Client: My target is a core-binding (CB) domain-containing protein from Pseudomonadota, and the binder is a 73-residue minibinder.

Target sequence: MSKLDQYLHAATRENTRLAYQSAVRHFEVMWGGRLPASTKSVLEYLAHYAASLSFSTLQQRLAALAQWHKTQGFADPTKDEKVRKLMRGIRASHPAQQKQAKPLELDQLEAVVRWLD

Starting design: MDKLYKKIKKFIKKNDDDDDEVEELYNLVLDYVENGMDDATFMISVAYYLDDDDEQFEIFLMARTLKKKVKKQ

How does the binder sit?

Consultant: Every verdict on binding here comes from a computed interface, so structures and outcomes are predictions, not measurements.

The binder's helix 3 lies across the target's helices, with I44 against target T16, A19, Y20, Q60, A63 and A64, and Y48 against target L62, A63, A66, T78 and K79. On one side, acidic residues in and near helix 2 pair with target R84, R88 and R91. On the other, helix 4 meets the target's N-terminal region, and the binder's D51 forms a salt bridge with target K70.

Client: The first mutant has S45L and F57L. In the binder, S45 grazes target Q59, Q60 and A63, while F57 rests on target M1, L8 and H9. What happens?

Consultant: Predicted affinity falls. L45 lies against target Q59, L57 loses target L8, and the binder shifts, breaking salt bridges to target R84 and R91. Extra bulk at 45 may displace it.

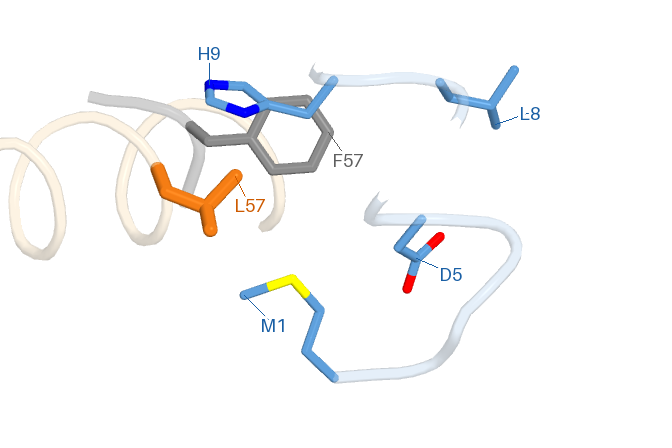
F57L beside target M1, L8 and H9, with the old side chain gray, the new one orange and target residues blue. These views use one predicted model apiece and draw its polar contacts as dashes; the discussion ignores those that don't recur across predictions.

Client: What about E24D with Y48H? E24 pairs with target R84 and R88, and Y48 covers the patch around target A66 and T78.

Consultant: The modelled interface deteriorates. D24 keeps only its bridge to target R88. H48 hydrogen-bonds to target T78 and K79 but loses target A66, so the smaller ring probably fills that patch less well.

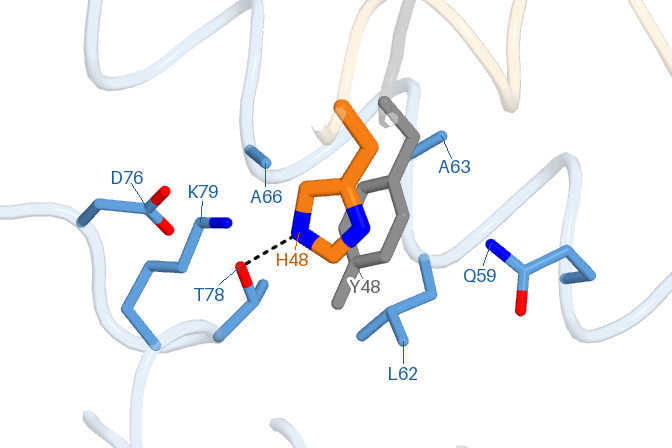
Y48H among target L62, A63, A66, T78 and K79.

Client: And E21Y with F57L? E21 forms a salt bridge with target R84, and F57 touches target M1, L8 and H9.

Consultant: Predicted affinity is about level, so the start remains the running best. Y21 leans on target R84, and L57 again loses target L8. This suggests S45L was the earlier problem, unless E21Y compensates here.

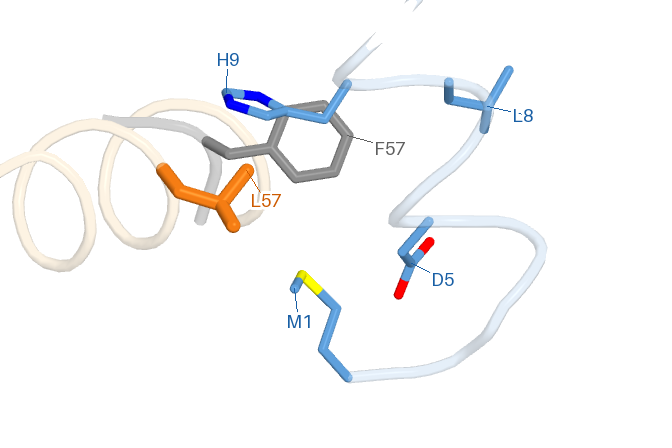
F57L near target M1, D5, L8 and H9.

Client: Next are I44L and S45T. I44 occupies the site around target Y20 and A63, and S45 skims target Q59.

Consultant: The calculation has no real preference, and neither mutation is kept. L44 holds most of the site but loses target A63, while T45 settles against target Q59. Both seem conservative enough to fit.

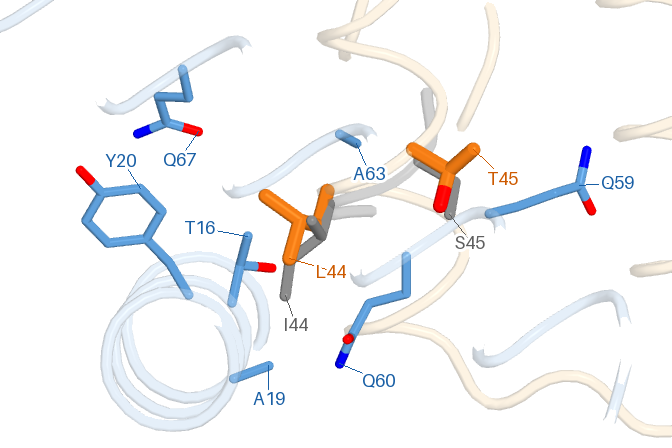
I44L and S45T with target T16, Y20, Q59, Q60 and A63.

Client: How do A47M and D51G fare? A47 brushes target Q67, and D51 pairs with target K70.

Consultant: They are strongly disfavored by the calculation. M47 only grazes target R13, T16 and Y20, G51 cannot form the salt bridge, and the binder moves. The lost charge, a looser loop or methionine's bulk could each contribute.

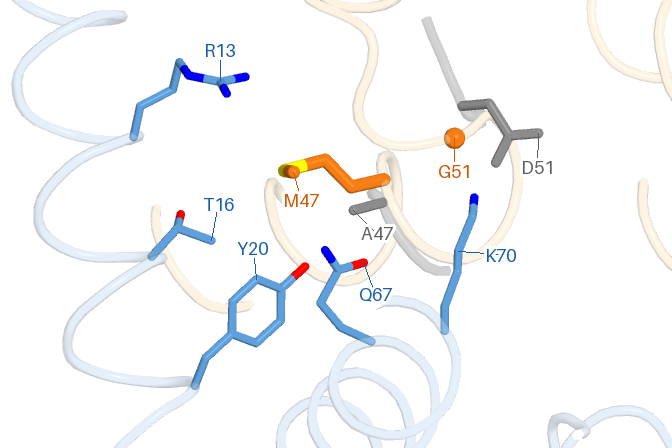
A47M and D51G with target R13, T16, Y20, Q67 and K70.

Client: What of E34W and Y49M? E34 has no steady partner, and Y49 only just reaches target Q59.

Consultant: The modelled interface deteriorates sharply, and the binder can no longer be placed reliably. The old contacts do not explain this; perhaps one of these residues supports the binder's own fold.

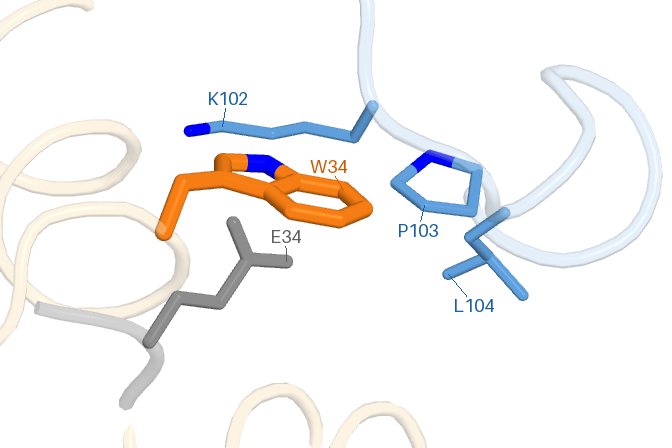
E34W with target K102, P103 and L104.

Client: And D20N with Y49Q? D20 lightly touches target R84 and R88, as Y49 does target Q59.

Consultant: Predicted affinity falls steeply, again without a dependable placement. Both such mutants replace Y49, which hints at a structural role for it, though neither isolates that mutation.

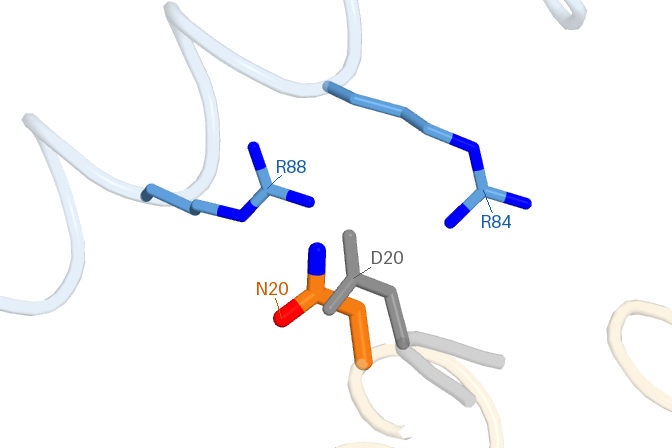
D20N with target R84 and R88.

Client: Now I44L with D53E. I44 sits in its site around target Y20, and D53 hydrogen-bonds to target H9.

Consultant: Predicted affinity rises, making this the running best. L44 contacts target T16, Y20 and A64, E53 has no steady partner, and a shift brings the binder's L28 and S45 against target Q59. That reseating may be the benefit. I44L made little difference alongside S45T, so the credit stays with the pair.

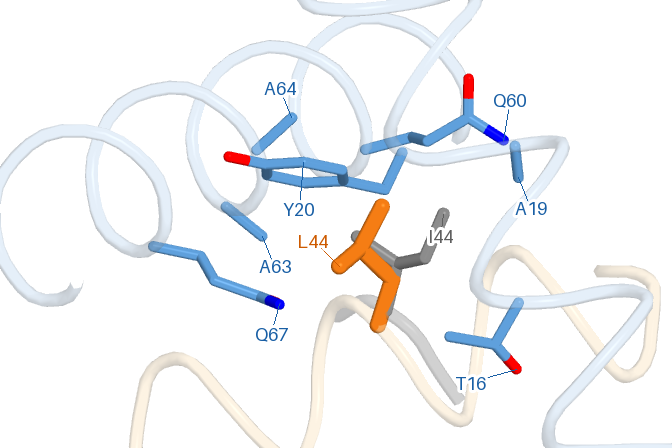
I44L among target T16, A19, Y20, Q60 and A64.

Client: On that background, what do E24I and N27D do? E24 pairs with target R88, and N27 has a backbone hydrogen bond with target R91.

Consultant: The calculation disfavors them heavily. I24 touches target F55 and R91, while D27 bridges to target R91 and meets target Q97. These gains apparently cannot replace an acid at 24, although D27 could carry its own cost.

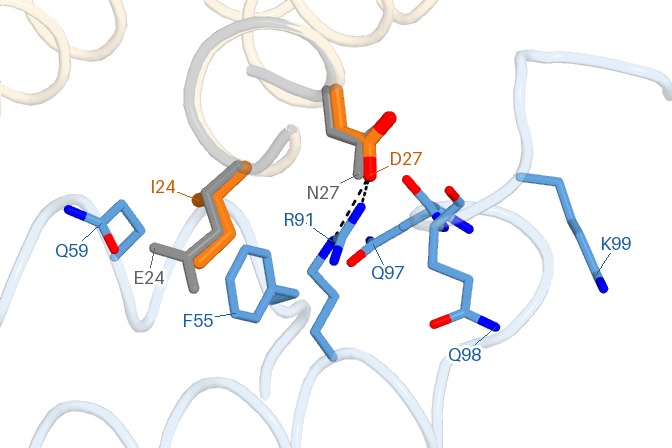
N27D and E24I near target F55, R91 and Q97, with the old binder laid onto the new pose.

Client: What about E24D and N35G? E24 has that bridge to target R88, and N35 sits in a loop with no lasting target contact.

Consultant: The modelled interface improves, and both mutations join the running best. D24 keeps the bridge, G35 stays clear of the target, and D20 now engages target R84 and R88. The shorter acid may make room for D20, or glycine may ease the turn. E24D's earlier setback may therefore have come from Y48H.

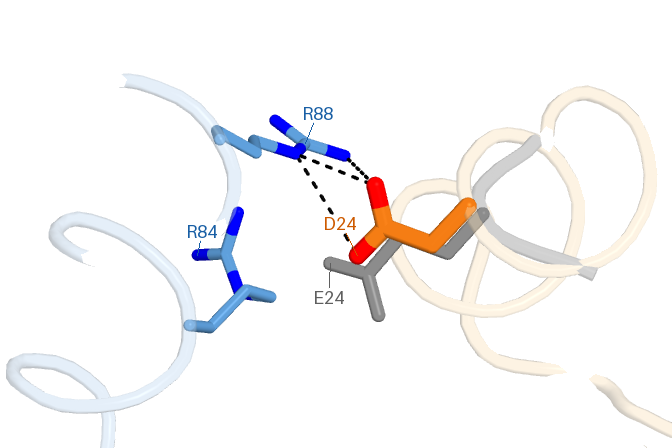
E24D beside target R84 and R88.

Client: Next, D20E and L28A. D20 forms salt bridges with target R84 and R88, and L28 lies on target F55 and Q59.

Consultant: This mutant is disfavored by the calculation. E20 touches both arginines but bridges only to target R84. A28 loses its contacts, and S45 leaves target Q59. Losing leucine's nonpolar surface is the likelier cause.

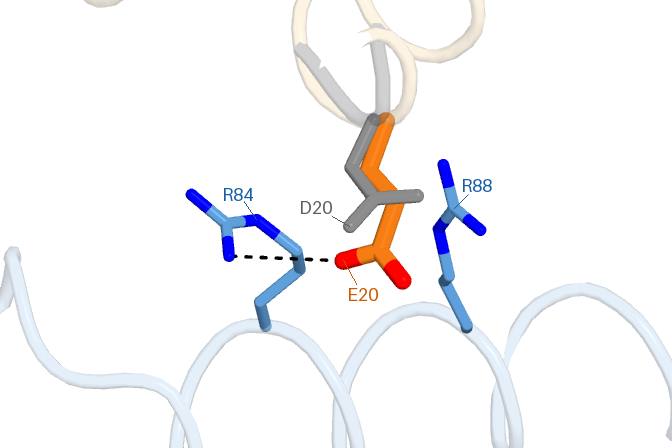
D20E beside target R84 and R88.

Client: Suppose D20E comes with K71A instead? D20 holds the same arginines, and K71 has no regular target contact.

Consultant: Predicted affinity hardly moves, and the running best stands. E20 bridges to target R88, and A71 stays off the target. Glutamate seems acceptable at 20, which points to L28A in the previous mutant.

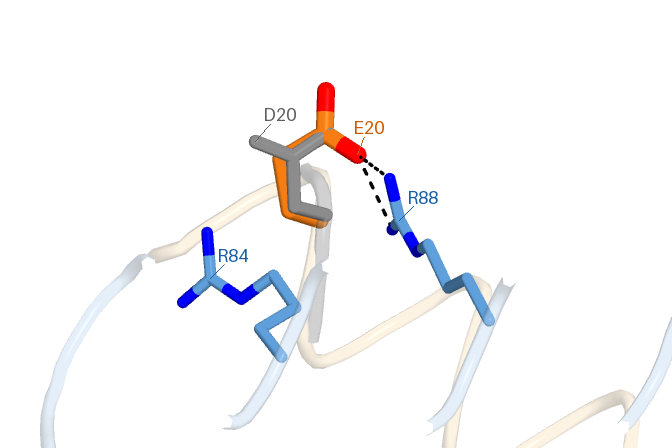
D20E with target R84 and R88.

Client: And D20E, at those arginines again, with K67R? K67 also lacks a steady partner.

Consultant: The modelled interface is about as good as before, so nothing is carried forward. E20 bridges to both target R84 and R88, and R67 just brushes target P103. Charge appears to matter more than length at 20.

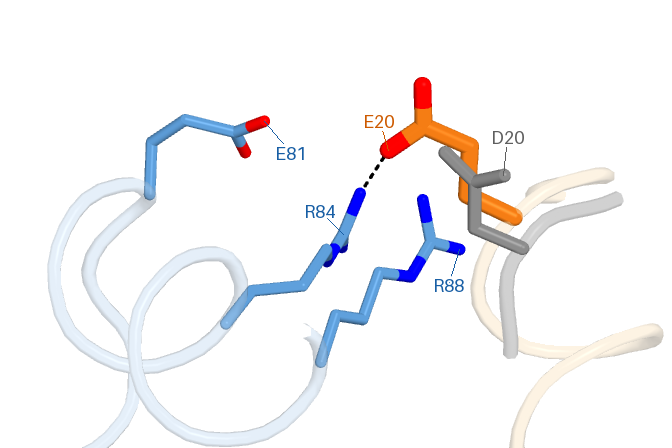
D20E near target E81, R84 and R88.

Client: How about A40P and A47V? A40 rests on target N15, while A47 now makes no consistent contact.

Consultant: Predicted affinity falls. P40 still meets target N15, and V47 skims target Q67, so contacts explain little. Proline and beta-branched valine are both poorer helix formers than alanine and may strain helix 3.

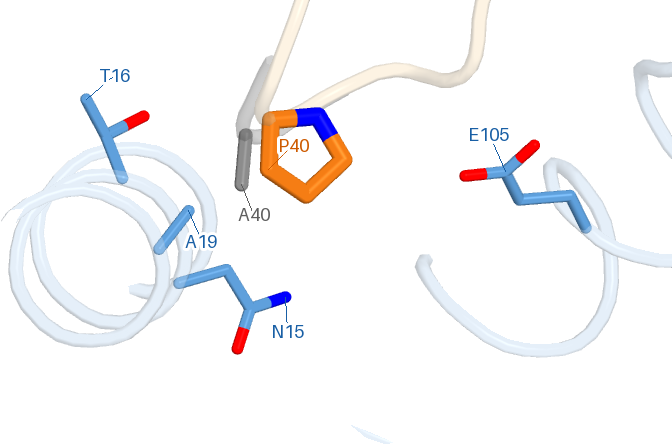
A40P with target N15, T16 and A19.

Client: What happens with G36H and D51E? G36 has a backbone hydrogen bond with target S56, and D51 pairs with target K70.

Consultant: The calculation is indifferent, leaving the running best in place. H36 loses the hydrogen bond and grazes target S56, A96 and K99. E51 preserves the salt bridge, suggesting that either acid serves there.

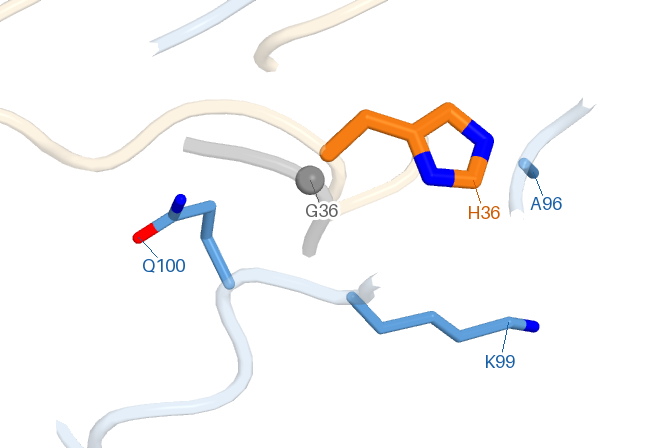
G36H near target A96, K99 and Q100.

Client: Then D20N with F57Y? D20 pairs with target R84 and R88, and F57 now rests on target H9 alone.

Consultant: The modelled interface deteriorates. N20 touches target R88 without a salt bridge, Y57 adds target M1, and the binder shifts, costing Y48 hydrogen bonds to target T78 and K79. The missing charge is a plausible cause, but the added hydroxyl may share the blame.

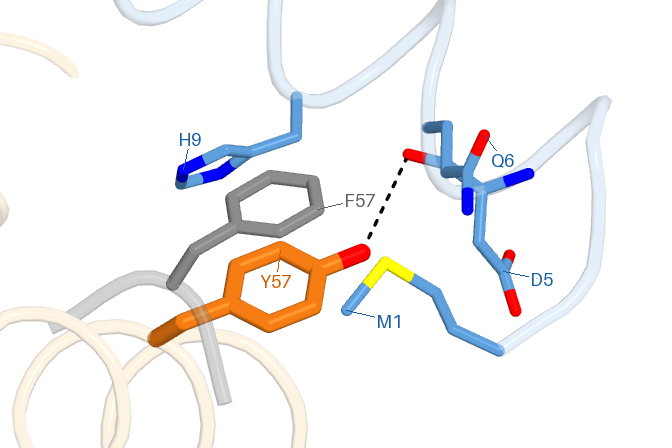
F57Y beside target M1, D5, Q6 and H9.

Client: And T41S with F57I? T41 touches and hydrogen-bonds to target Q60, and F57 lies against target H9.

Consultant: The pair is disfavored by the calculation. Both new residues keep those partners, yet on helix 2, L28 loses target F55 and Q59, and N27 no longer rests against target R91. Smaller side chains may subtly alter the fit, but the local contacts do not explain it.

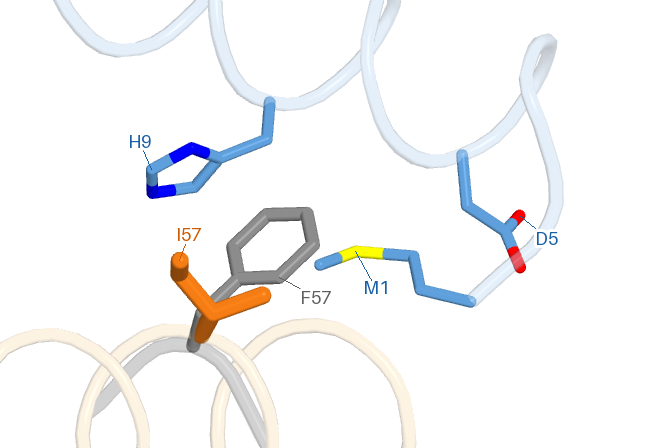
F57I with target M1, D5 and H9.

Client: What about D20L and A40T? D20 bridges to target R84 and R88, and A40 meets target N15.

Consultant: Predicted affinity falls a long way. L20 touches target R88 with no charge to offer, and T40 reaches target N15 and T16. Meanwhile L44 loses target Y20, and Y48 loses a hydrogen bond to target T78. Removing the acid probably hurts, and threonine may crowd helix 3.

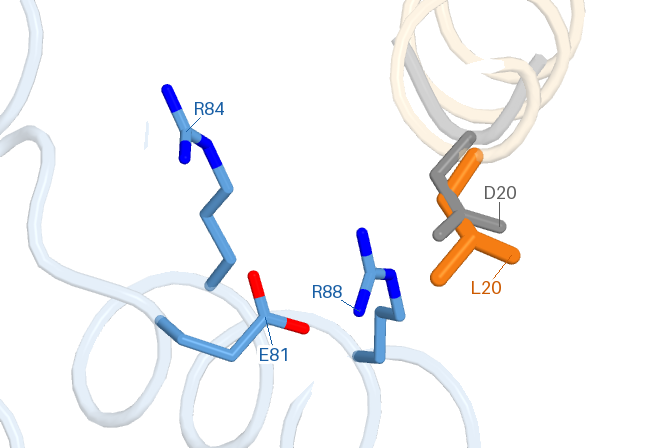
D20L near target E81, R84 and R88.

Client: Which design comes out best overall?

Consultant: The one carrying E24D, N35G, I44L and D53E. The calculation strongly favors it over the start, and its interface is confidently predicted. In this model, E53 also forms a salt bridge with target R13.

Final design: MDKLYKKIKKFIKKNDDDDDEVEDLYNLVLDYVEGGMDDATFMLSVAYYLDDEDEQFEIFLMARTLKKKVKKQ

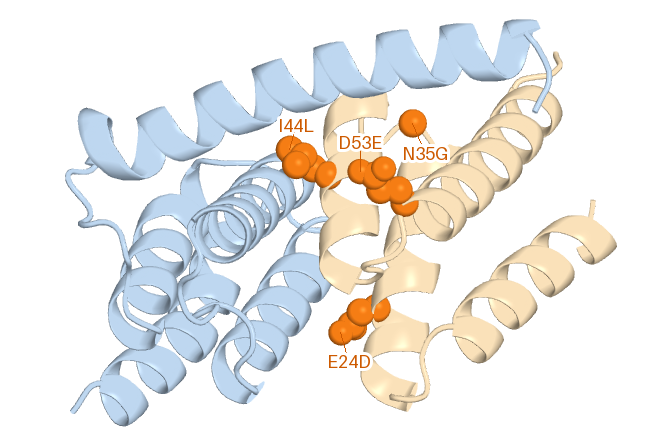
The final complex, with the target pale blue, the binder pale orange and side chains that differ from the start as orange spheres.

Client: So what does this target want from a binder?

Consultant: The predictions favor a nonpolar center flanked by acids, though paired mutations make each position's role an inference. On helix 3, that means leucine or isoleucine at 44 against target T16, A19 and Y20, and tyrosine at 48 to cover target L62, A63 and A66 while hydrogen-bonding to target T78. Leucine at 28 extends the packing to target F55 and Q59, and phenylalanines at 57 and 60 cover the target's first helix.

Around this center, they favor either acid at 20 for target R84 and R88, aspartate at 24 for target R88, ideally with glycine at 35, and either acid at 51 for target K70. The binder's D31 and E53 complete the charge pairing.

They argue against removing the acids at 20, 24 or 51, shrinking 28 or 48, enlarging the alanines at 40 and 47, or putting leucine at 45. They also favor keeping the binder's Y49, however little of the target it touches.